The starting design was an antibody Fv modelled against the strands of a bacterial heavy-metal-associated domain-containing protein, which it engaged mainly through its heavy chain. No laboratory measurement was made, and structures and outcomes alike were computed.

Target: MRTEILKVTGMTCGGCVSIIENALRTVPGVSSVAVSLANQEAIVQFSEAQTSQEQLQSAIEKAGYGVAKSGLAAPVSAKGGCCA

Starting design: VH: QVQLVQSGAEVKKPGSSVKVSCKASGGTYRYLAISWVRQAPGQGLEWMGWIFINFSFTNYAQKFQGRVIITADESSNTAYMELNSLKSEDTAVYYCAKDKIEIDGYGGYITLLGFEIWGQGTMVTVSS VL: DIVLTQTPLSLPVSLGDQASISCRSSQSLLDDDDDNYQHWYLQKPGQSPKLLIYKVSNRASGVPDRFSGSGSGTDFTLKISRVEAEDLGVYFCSQEQGSLRVTFGAGTKLELK

Predicted structure:
């Protein structure tokens, strides 16, 4: 089991939080998720035997958000529908 | 450096609840993980759970799952531990403790390196 | 949960003795990166616990070099080369593998004969 912080781009309101949490919870091996709108981050607890960082990133991207690497401008992906 | 200051001693009746506070001061803002550890008189240490204050992200020991609620107020850097349905066996000193956190680059894995800072402890006595 | 078994539970000593405390884990604490997140704490009478050794063998700040930790996998040892009066108290081993859950051993009381 590991715990990881992912920097998420494109998060603009509280509705984004629920969408990102639900997307991450669909990834096999994820046991716990929380998202901070203020910090633009997700914390994820998962089984390394079932889950990879790439799967977590893919789930966020499929939901319409980006994942940033440290220290640089995050890629801007297609927006999710959270703040309609 | 960070200091942890806990709320005062409490005397409770069986069946009631207790809520202990733990305020972190001295100013680390980015990431703060607080554990709750209890010690019954003459006995050992028993980890109850932790909270990552920045996310209100919690993990609980199996023994306390369903009885303990750990919450936080990020604006005041304060963690709370609420223990429900108290019994005489819950009489103990309740400590909060800060874990040292390392992150493998920004947006990476979290590594916890031991409880470097401890609160002063809060005595909770449960008696009829 | 991972169970940590400490031996002995009580360790009577004279000042200046060597002391050795064992901690055995119910499962291996080796992670994918070959690290063991096994720690030692000292609790003196009437005080909060204090971190003594982290990650098996690293002394916390201000800890004298007469304290040493060793071990890997399931077996871990704390040694005190020359016991001093300020070393008396209860020693707890702990683990926090995977940043998930923490468990403690039952403690070893280091006390004068």

Residues were numbered sequentially along each chain. Heavy-chain Phe52, Phe55 and Phe57 of CDR-H2 covered a patch around target Ile5 and Ile43. In CDR-H3, heavy-chain Gly108 and Ile110 made backbone-to-backbone hydrogen bonds with target Ile5 and Thr3. In CDR-H1, heavy-chain Arg30 formed a salt bridge, and Tyr31 a hydrogen bond, with target Glu41. Each candidate was built from and compared with the baseline, the best design up to that point.

The heavy-chain p.Phe57Pro/p.Tyr109Asp plus light-chain p.Ser99Arg variant was predicted to bind the target less well. Heavy-chain Phe57 had covered target Ser32 to Ala34, Ile43 and Gln45, while heavy-chain Tyr109 had rested against target Arg2, Glu4, Phe46 and Gln53. Removing both rings plausibly cost packing, but the candidate could not be placed reliably, leaving its contacts unknown.

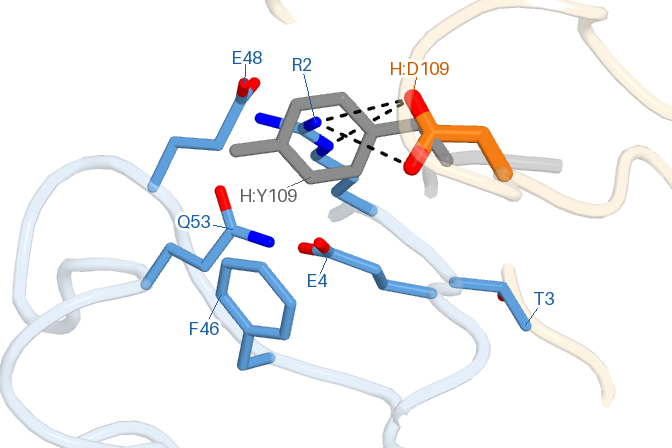
Heavy-chain p.Tyr109Asp is shown with the old side chain gray, the new one orange and target residues, including Arg2, Glu4, Phe46 and Gln53, blue. These views use one predicted model apiece and draw its polar contacts as dashes; the description keeps to bonds found in a majority of the models.

With heavy-chain p.Phe55Leu, the candidate ranked below the baseline in predicted binding. The phenylalanine had nestled among target Ile5, Ser36 and Glu41 to Ile43, and no dependable arrangement emerged for leucine. Since leucine is also hydrophobic, the size or flatness of the ring probably mattered.

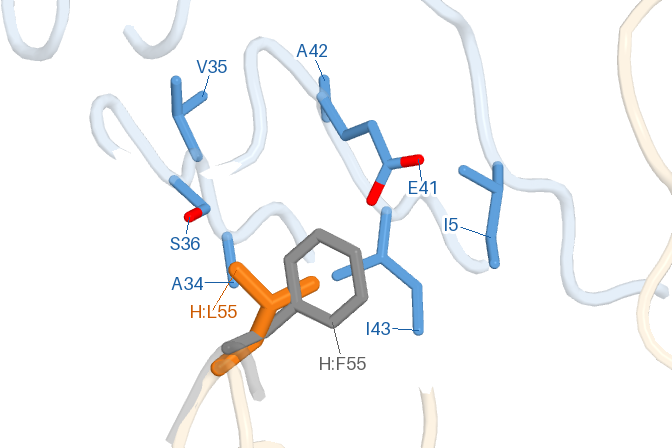
Heavy-chain p.Phe55Leu is shown with target Ile5, Ala34 to Ser36 and Glu41 to Ile43.

For heavy-chain p.Tyr31Trp/p.Gly108Asp/p.Tyr109Phe, binding was expected to decrease. The tryptophan still hydrogen-bonded to target Glu41 but no longer packed against it, and heavy-chain Ile110 lost contact with target Ile43. These losses may have outweighed the aspartate's new packing against target Ile5 and hydrogen bond to target Ser70. The phenylalanine kept the partners of the tyrosine it replaced.

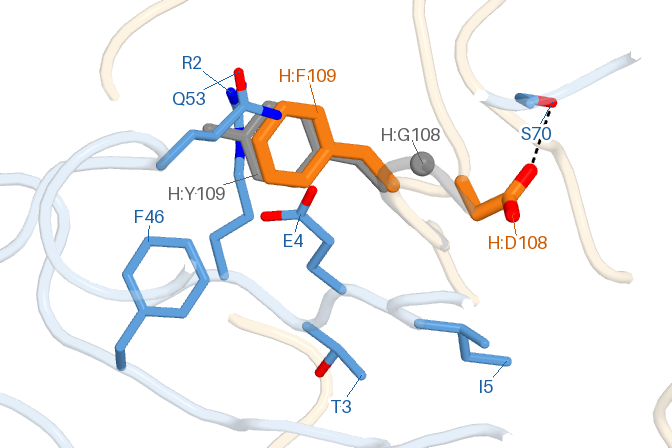
Heavy-chain p.Gly108Asp/p.Tyr109Phe is shown with target Arg2 to Ile5, Phe46, Gln53 and Ser70.

The heavy-chain p.Phe57Thr plus light-chain p.Ser99Ile/p.Leu100Pro variant was predicted to bind far worse. Threonine offered much less surface than the ring that had spanned the target strands, and proline replaced a leucine lying against target Met1. Either could have contributed, although the complex was too uncertain to assign a cause.

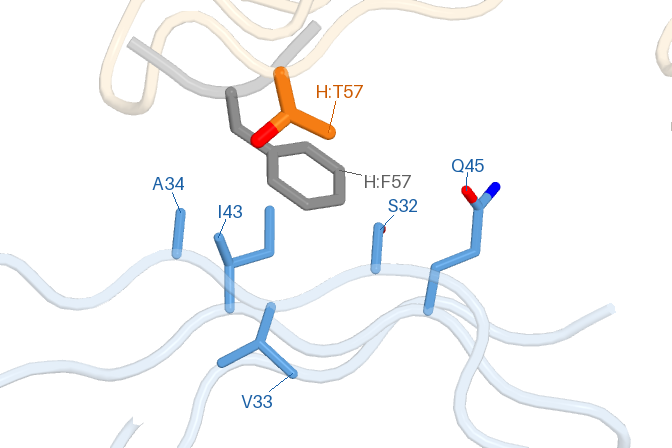
Heavy-chain p.Phe57Thr is shown with target Ser32 to Ala34, Ile43 and Gln45.

With heavy-chain p.Asn59Gln/p.Tyr106Phe and light-chain p.Asp32Lys, predicted binding ranked alongside that of the baseline. The longer glutamine reached target Gln45 with a hydrogen bond, and the lysine packed against target Glu48, removing a like-charge pairing. The phenylalanine, however, only grazed target Ser70, where tyrosine had packed. These effects may have been small or offsetting, and the substitutions were not kept.

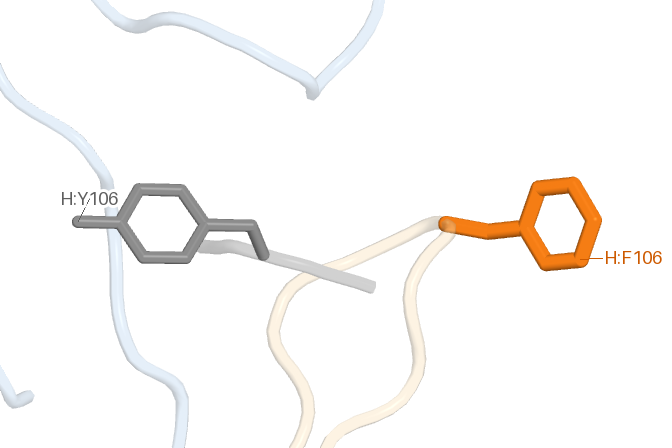
Heavy-chain p.Tyr106Phe is shown with the old binder laid onto the new pose and no target residue near enough to draw.

After heavy-chain p.Gly107Thr, binding was expected to increase. The glycine had only brushed target Glu4 and Ile5, whereas the threonine's backbone hydrogen-bonded to target Gln53. A β-branched residue may have steadied the loop in a shape suited to that bond, outweighing the lost contact between heavy-chain Tyr109 and target Phe46. This candidate became the baseline.

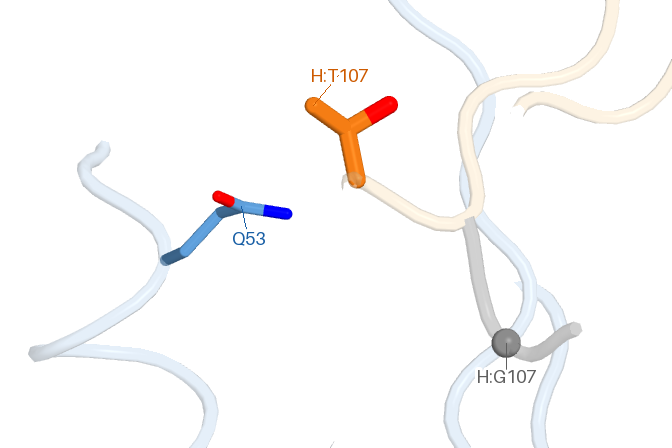
Heavy-chain p.Gly107Thr is shown with target Gln53, the old binder laid onto the new pose.

The heavy-chain p.Phe52His plus light-chain p.Asp33Asn/p.Leu100Arg variant was computed to bind far more weakly. No trustworthy placement emerged, so only the former contacts offered clues. Polar histidine replaced a ring lying on target Ile5 and Ile43, asparagine removed the charge that had paired with target Arg2, and arginine replaced a leucine now resting against target Gln45.

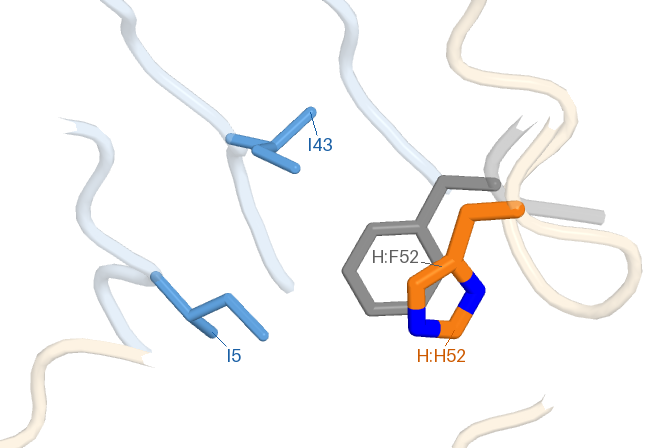
Heavy-chain p.Phe52His is shown with target Ile5 and Ile43, the variant laid onto the earlier pose.

With heavy-chain p.Tyr31Phe/p.Phe55Trp/p.Asn59Arg, the candidate fell far below the baseline in predicted binding. Heavy-chain Tyr31, a hydrogen-bond partner of target Glu41, lost its hydroxyl, and tryptophan may have been too bulky for the site around target Ala34, Ser36 and Ile43. Neither explanation could be checked, because the new binding geometry was unresolved.

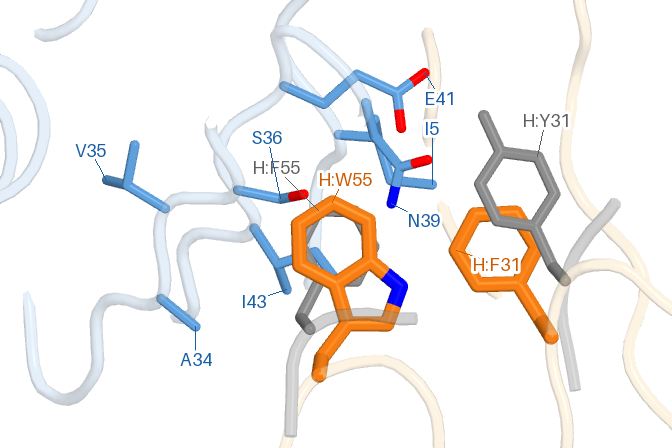
Heavy-chain p.Tyr31Phe/p.Phe55Trp is shown with target Ile5, Ala34 to Ser36, Asn39, Glu41 and Ile43.

For heavy-chain p.Gly108Asp alone, binding was expected to stay about level with the baseline. The backbone hydrogen bond to target Ile5 survived, and heavy-chain Tyr109 regained target Phe46, but the new carboxylate lay near the like charge of target Glu4. The aspartate was not kept, though its tolerance suggested that it had not by itself caused the earlier decline.

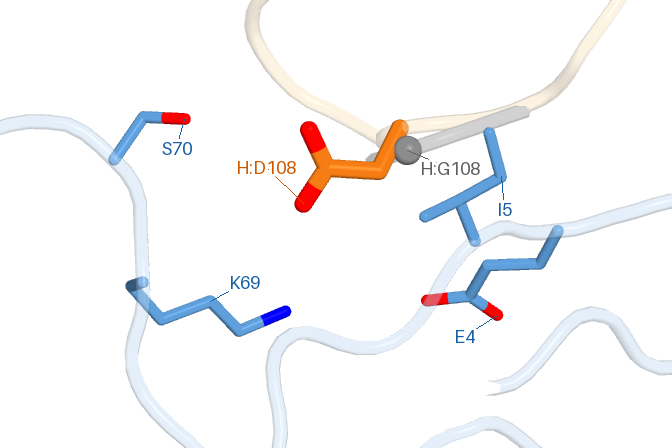
Heavy-chain p.Gly108Asp is shown with target Glu4, Ile5, Lys69 and Ser70.

The heavy-chain p.Asp99Glu/p.Leu112Arg plus light-chain p.Gly98Asp variant was predicted to bind better. Neither heavy-chain position contacted the target consistently, before or after, and the light-chain aspartate merely skimmed target Met1. Elsewhere, heavy-chain Asn54 and Asn59 gained hydrogen bonds to target Ser36 and Gln45, respectively, and heavy-chain Ile103 settled against target Ile5. The benefit was thus probably indirect, perhaps through loop shape. All three substitutions were carried forward.

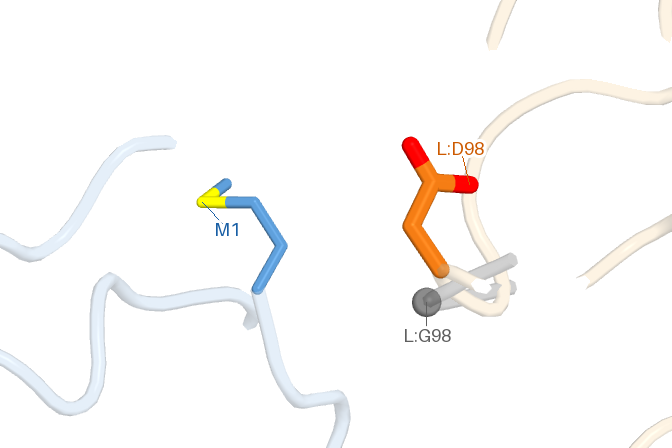
Light-chain p.Gly98Asp is shown with target Met1.

With heavy-chain p.Tyr109Gly/p.Ile110Lys and light-chain p.Ser99Thr, modelled binding ranked far below the baseline. Heavy-chain Ile110 had paired with the backbone of target Thr3 and packed against target Thr3 and Ile5, whereas the lysine found no lasting partner. The glycine gave up the tyrosine's packing and bonded to the backbone of target Ile5, suggesting that the loop had slipped. The whole binder shifted, and heavy-chain Phe55 lost target Ile5 and Ser36. New hydrogen bonds to target Met1 and Asn39 evidently did not compensate.

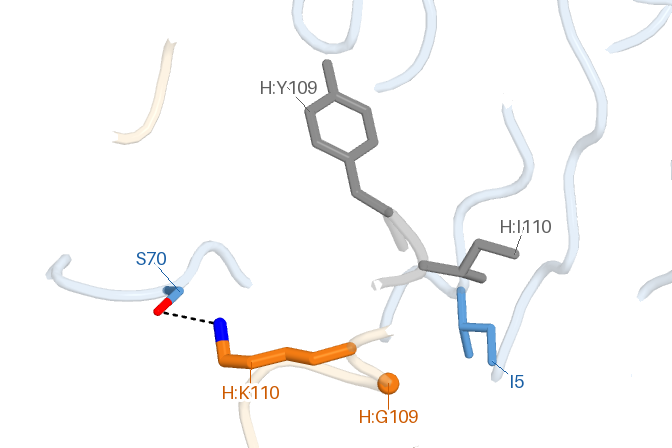
Heavy-chain p.Tyr109Gly/p.Ile110Lys is shown with target Ile5 and Ser70, the old binder laid onto the new pose.

After heavy-chain p.Phe57Trp/p.Tyr109Lys and light-chain p.Glu96Asn, binding was expected to weaken. The tryptophan retained broad packing and hydrogen-bonded to target Ser32, but the lysine pressed a positive charge against target Arg2. Heavy-chain Phe52 and Ile103 also lost target Ile5, so repulsion and poorer packing were both plausible causes. Light-chain position 96 had no stable target contact in either form.

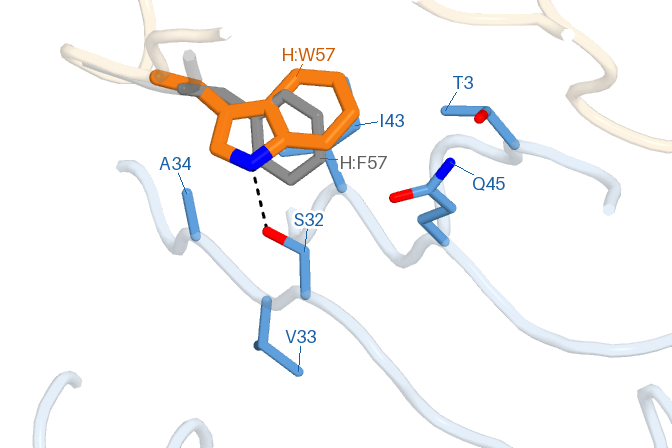
Heavy-chain p.Phe57Trp is shown with target Thr3, Ser32 to Ala34, Ile43 and Gln45.

The heavy-chain p.Phe52Ile/p.Phe57Met/p.Gly108Lys variant was predicted to bind much more poorly. Two rings covering target Ile43 became aliphatic side chains, and lysine replaced the glycine paired with target Ile5. The result again suggested a preference for aromatic rings in CDR-H2, but without a credible model of the complex, the lysine's part remained open.

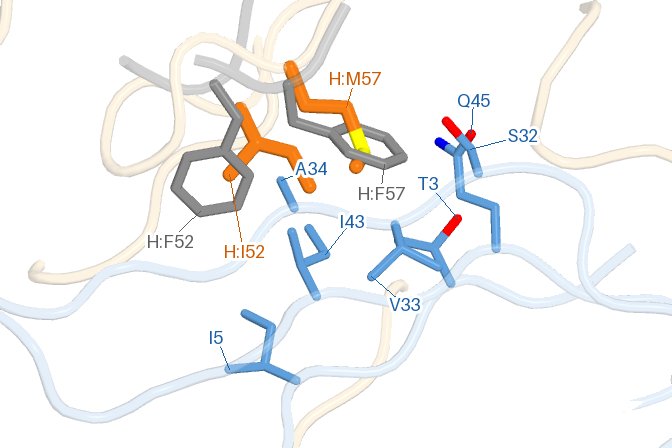
Heavy-chain p.Phe52Ile/p.Phe57Met is shown with target Thr3, Ile5, Ser32 to Ala34, Ile43 and Gln45.

With heavy-chain p.Phe57Trp and light-chain p.Asp34Gly/p.Leu100Glu, the candidate ranked far beneath the baseline in computed binding. The tryptophan kept the phenylalanine's partners, the glutamate lay against target Met1, and light-chain position 34 remained without a steady partner. Heavy-chain Phe52 lost target Ile5, and heavy-chain Asn54 and Asn59 lost their hydrogen bonds. These changes only partly explained so large a decline.

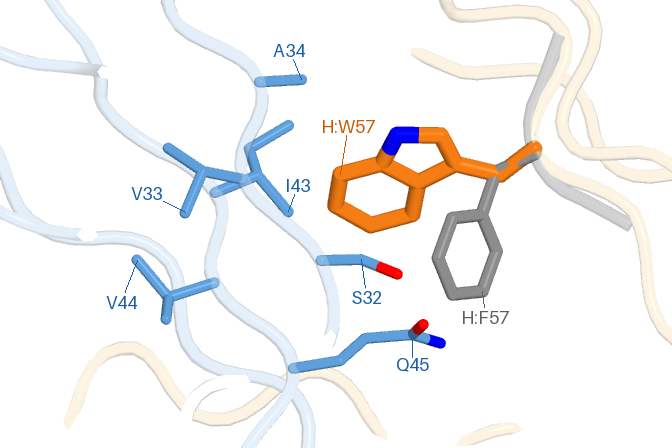
Heavy-chain p.Phe57Trp is shown with target Ser32 to Ala34 and Ile43 to Gln45, the old binder laid onto the new pose.

For heavy-chain p.Phe57Trp/p.Tyr109Lys with light-chain p.Ser99Phe, binding was expected to rise above the baseline. The new phenylalanine packed against target Thr3, which serine had scarcely reached. The tryptophan covered target Ala34, Ile43 and Gln45, and the lysine only brushed target Arg2. Heavy-chain Arg30 gained hydrogen bonds and packing with target Asn39, although heavy-chain Phe52 and Phe55 lost target Ile5. The same heavy-chain pair had fared worse alongside light-chain p.Glu96Asn, so the difference lay in adding light-chain Phe99, retaining light-chain Glu96, or both. All three substitutions entered the baseline.

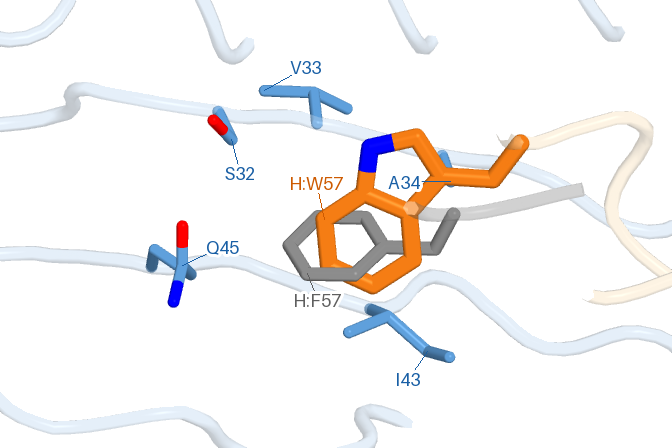
Heavy-chain p.Phe57Trp is shown with target Ser32 to Ala34, Ile43 and Gln45.

The heavy-chain p.Arg30Tyr variant was predicted to bind far worse. Tyrosine packed against and hydrogen-bonded to target Glu41, but the salt bridge and the contacts with target Asn39 disappeared. Heavy-chain Trp57 also lost target Gln45. As a lone substitution, it suggested that a neutral hydrogen-bond donor could not replace the charge and reach of arginine.

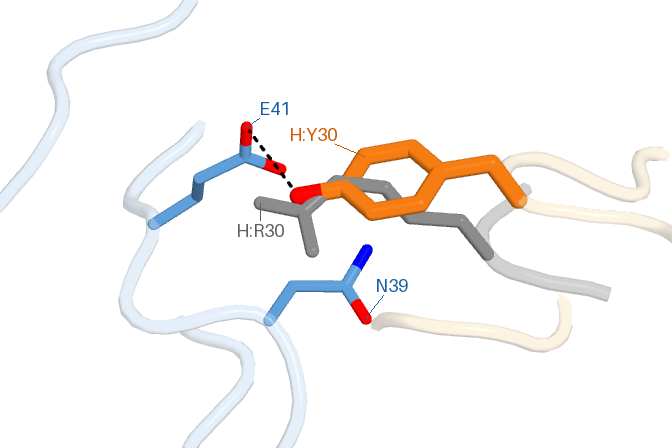
Heavy-chain p.Arg30Tyr is shown with target Asn39 and Glu41.

The best design overall combined heavy-chain p.Phe57Trp/p.Asp99Glu/p.Gly107Thr/p.Tyr109Lys/p.Leu112Arg with light-chain p.Gly98Asp/p.Ser99Phe. It was predicted to bind far better than the starting design, and its interface was modelled with confidence.

Final design: VH: QVQLVQSGAEVKKPGSSVKVSCKASGGTYRYLAISWVRQAPGQGLEWMGWIFINFSWTNYAQKFQGRVIITADESSNTAYMELNSLKSEDTAVYYCAKEKIEIDGYTGKITRLGFEIWGQGTMVTVSS VL: DIVLTQTPLSLPVSLGDQASISCRSSQSLLDDDDDNYQHWYLQKPGQSPKLLIYKVSNRASGVPDRFSGSGSGTDFTLKISRVEAEDLGVYFCSQEQDFLRVTFGAGTKLELK

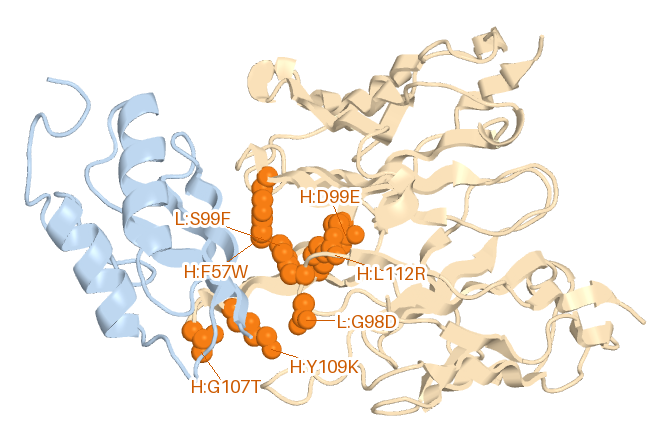
The final complex is shown with the target pale blue, the binder pale orange and side chains that differ from the start as orange spheres.

Taken together, the predictions favored aromatic cover over the target strands around Ala34 and Ile43, supplied by phenylalanine at heavy-chain positions 52 and 55 and phenylalanine or tryptophan at 57. They also favored heavy-chain Arg30 beside target Asn39 and Glu41, supported by heavy-chain Tyr31. CDR-H3 fared best with heavy-chain Thr107, with the backbone of heavy-chain positions 108 and 110 paired to target Ile5 and Thr3, and with hydrophobic heavy-chain Ile103 and Ile110 against target Ile5. The preferred light chain set its Phe99 on target Thr3 and its acidic Asp33 against target Arg2.

Single substitutions supported the preferences at heavy-chain positions 30, 55 and 107, while the rest were inferred from contacts and combined changes. The predictions disfavored replacing the CDR-H2 rings with smaller, aliphatic or polar side chains, removing the positive charge facing target Glu41, and disturbing the backbone pairing of CDR-H3 with the target's N-terminal strand.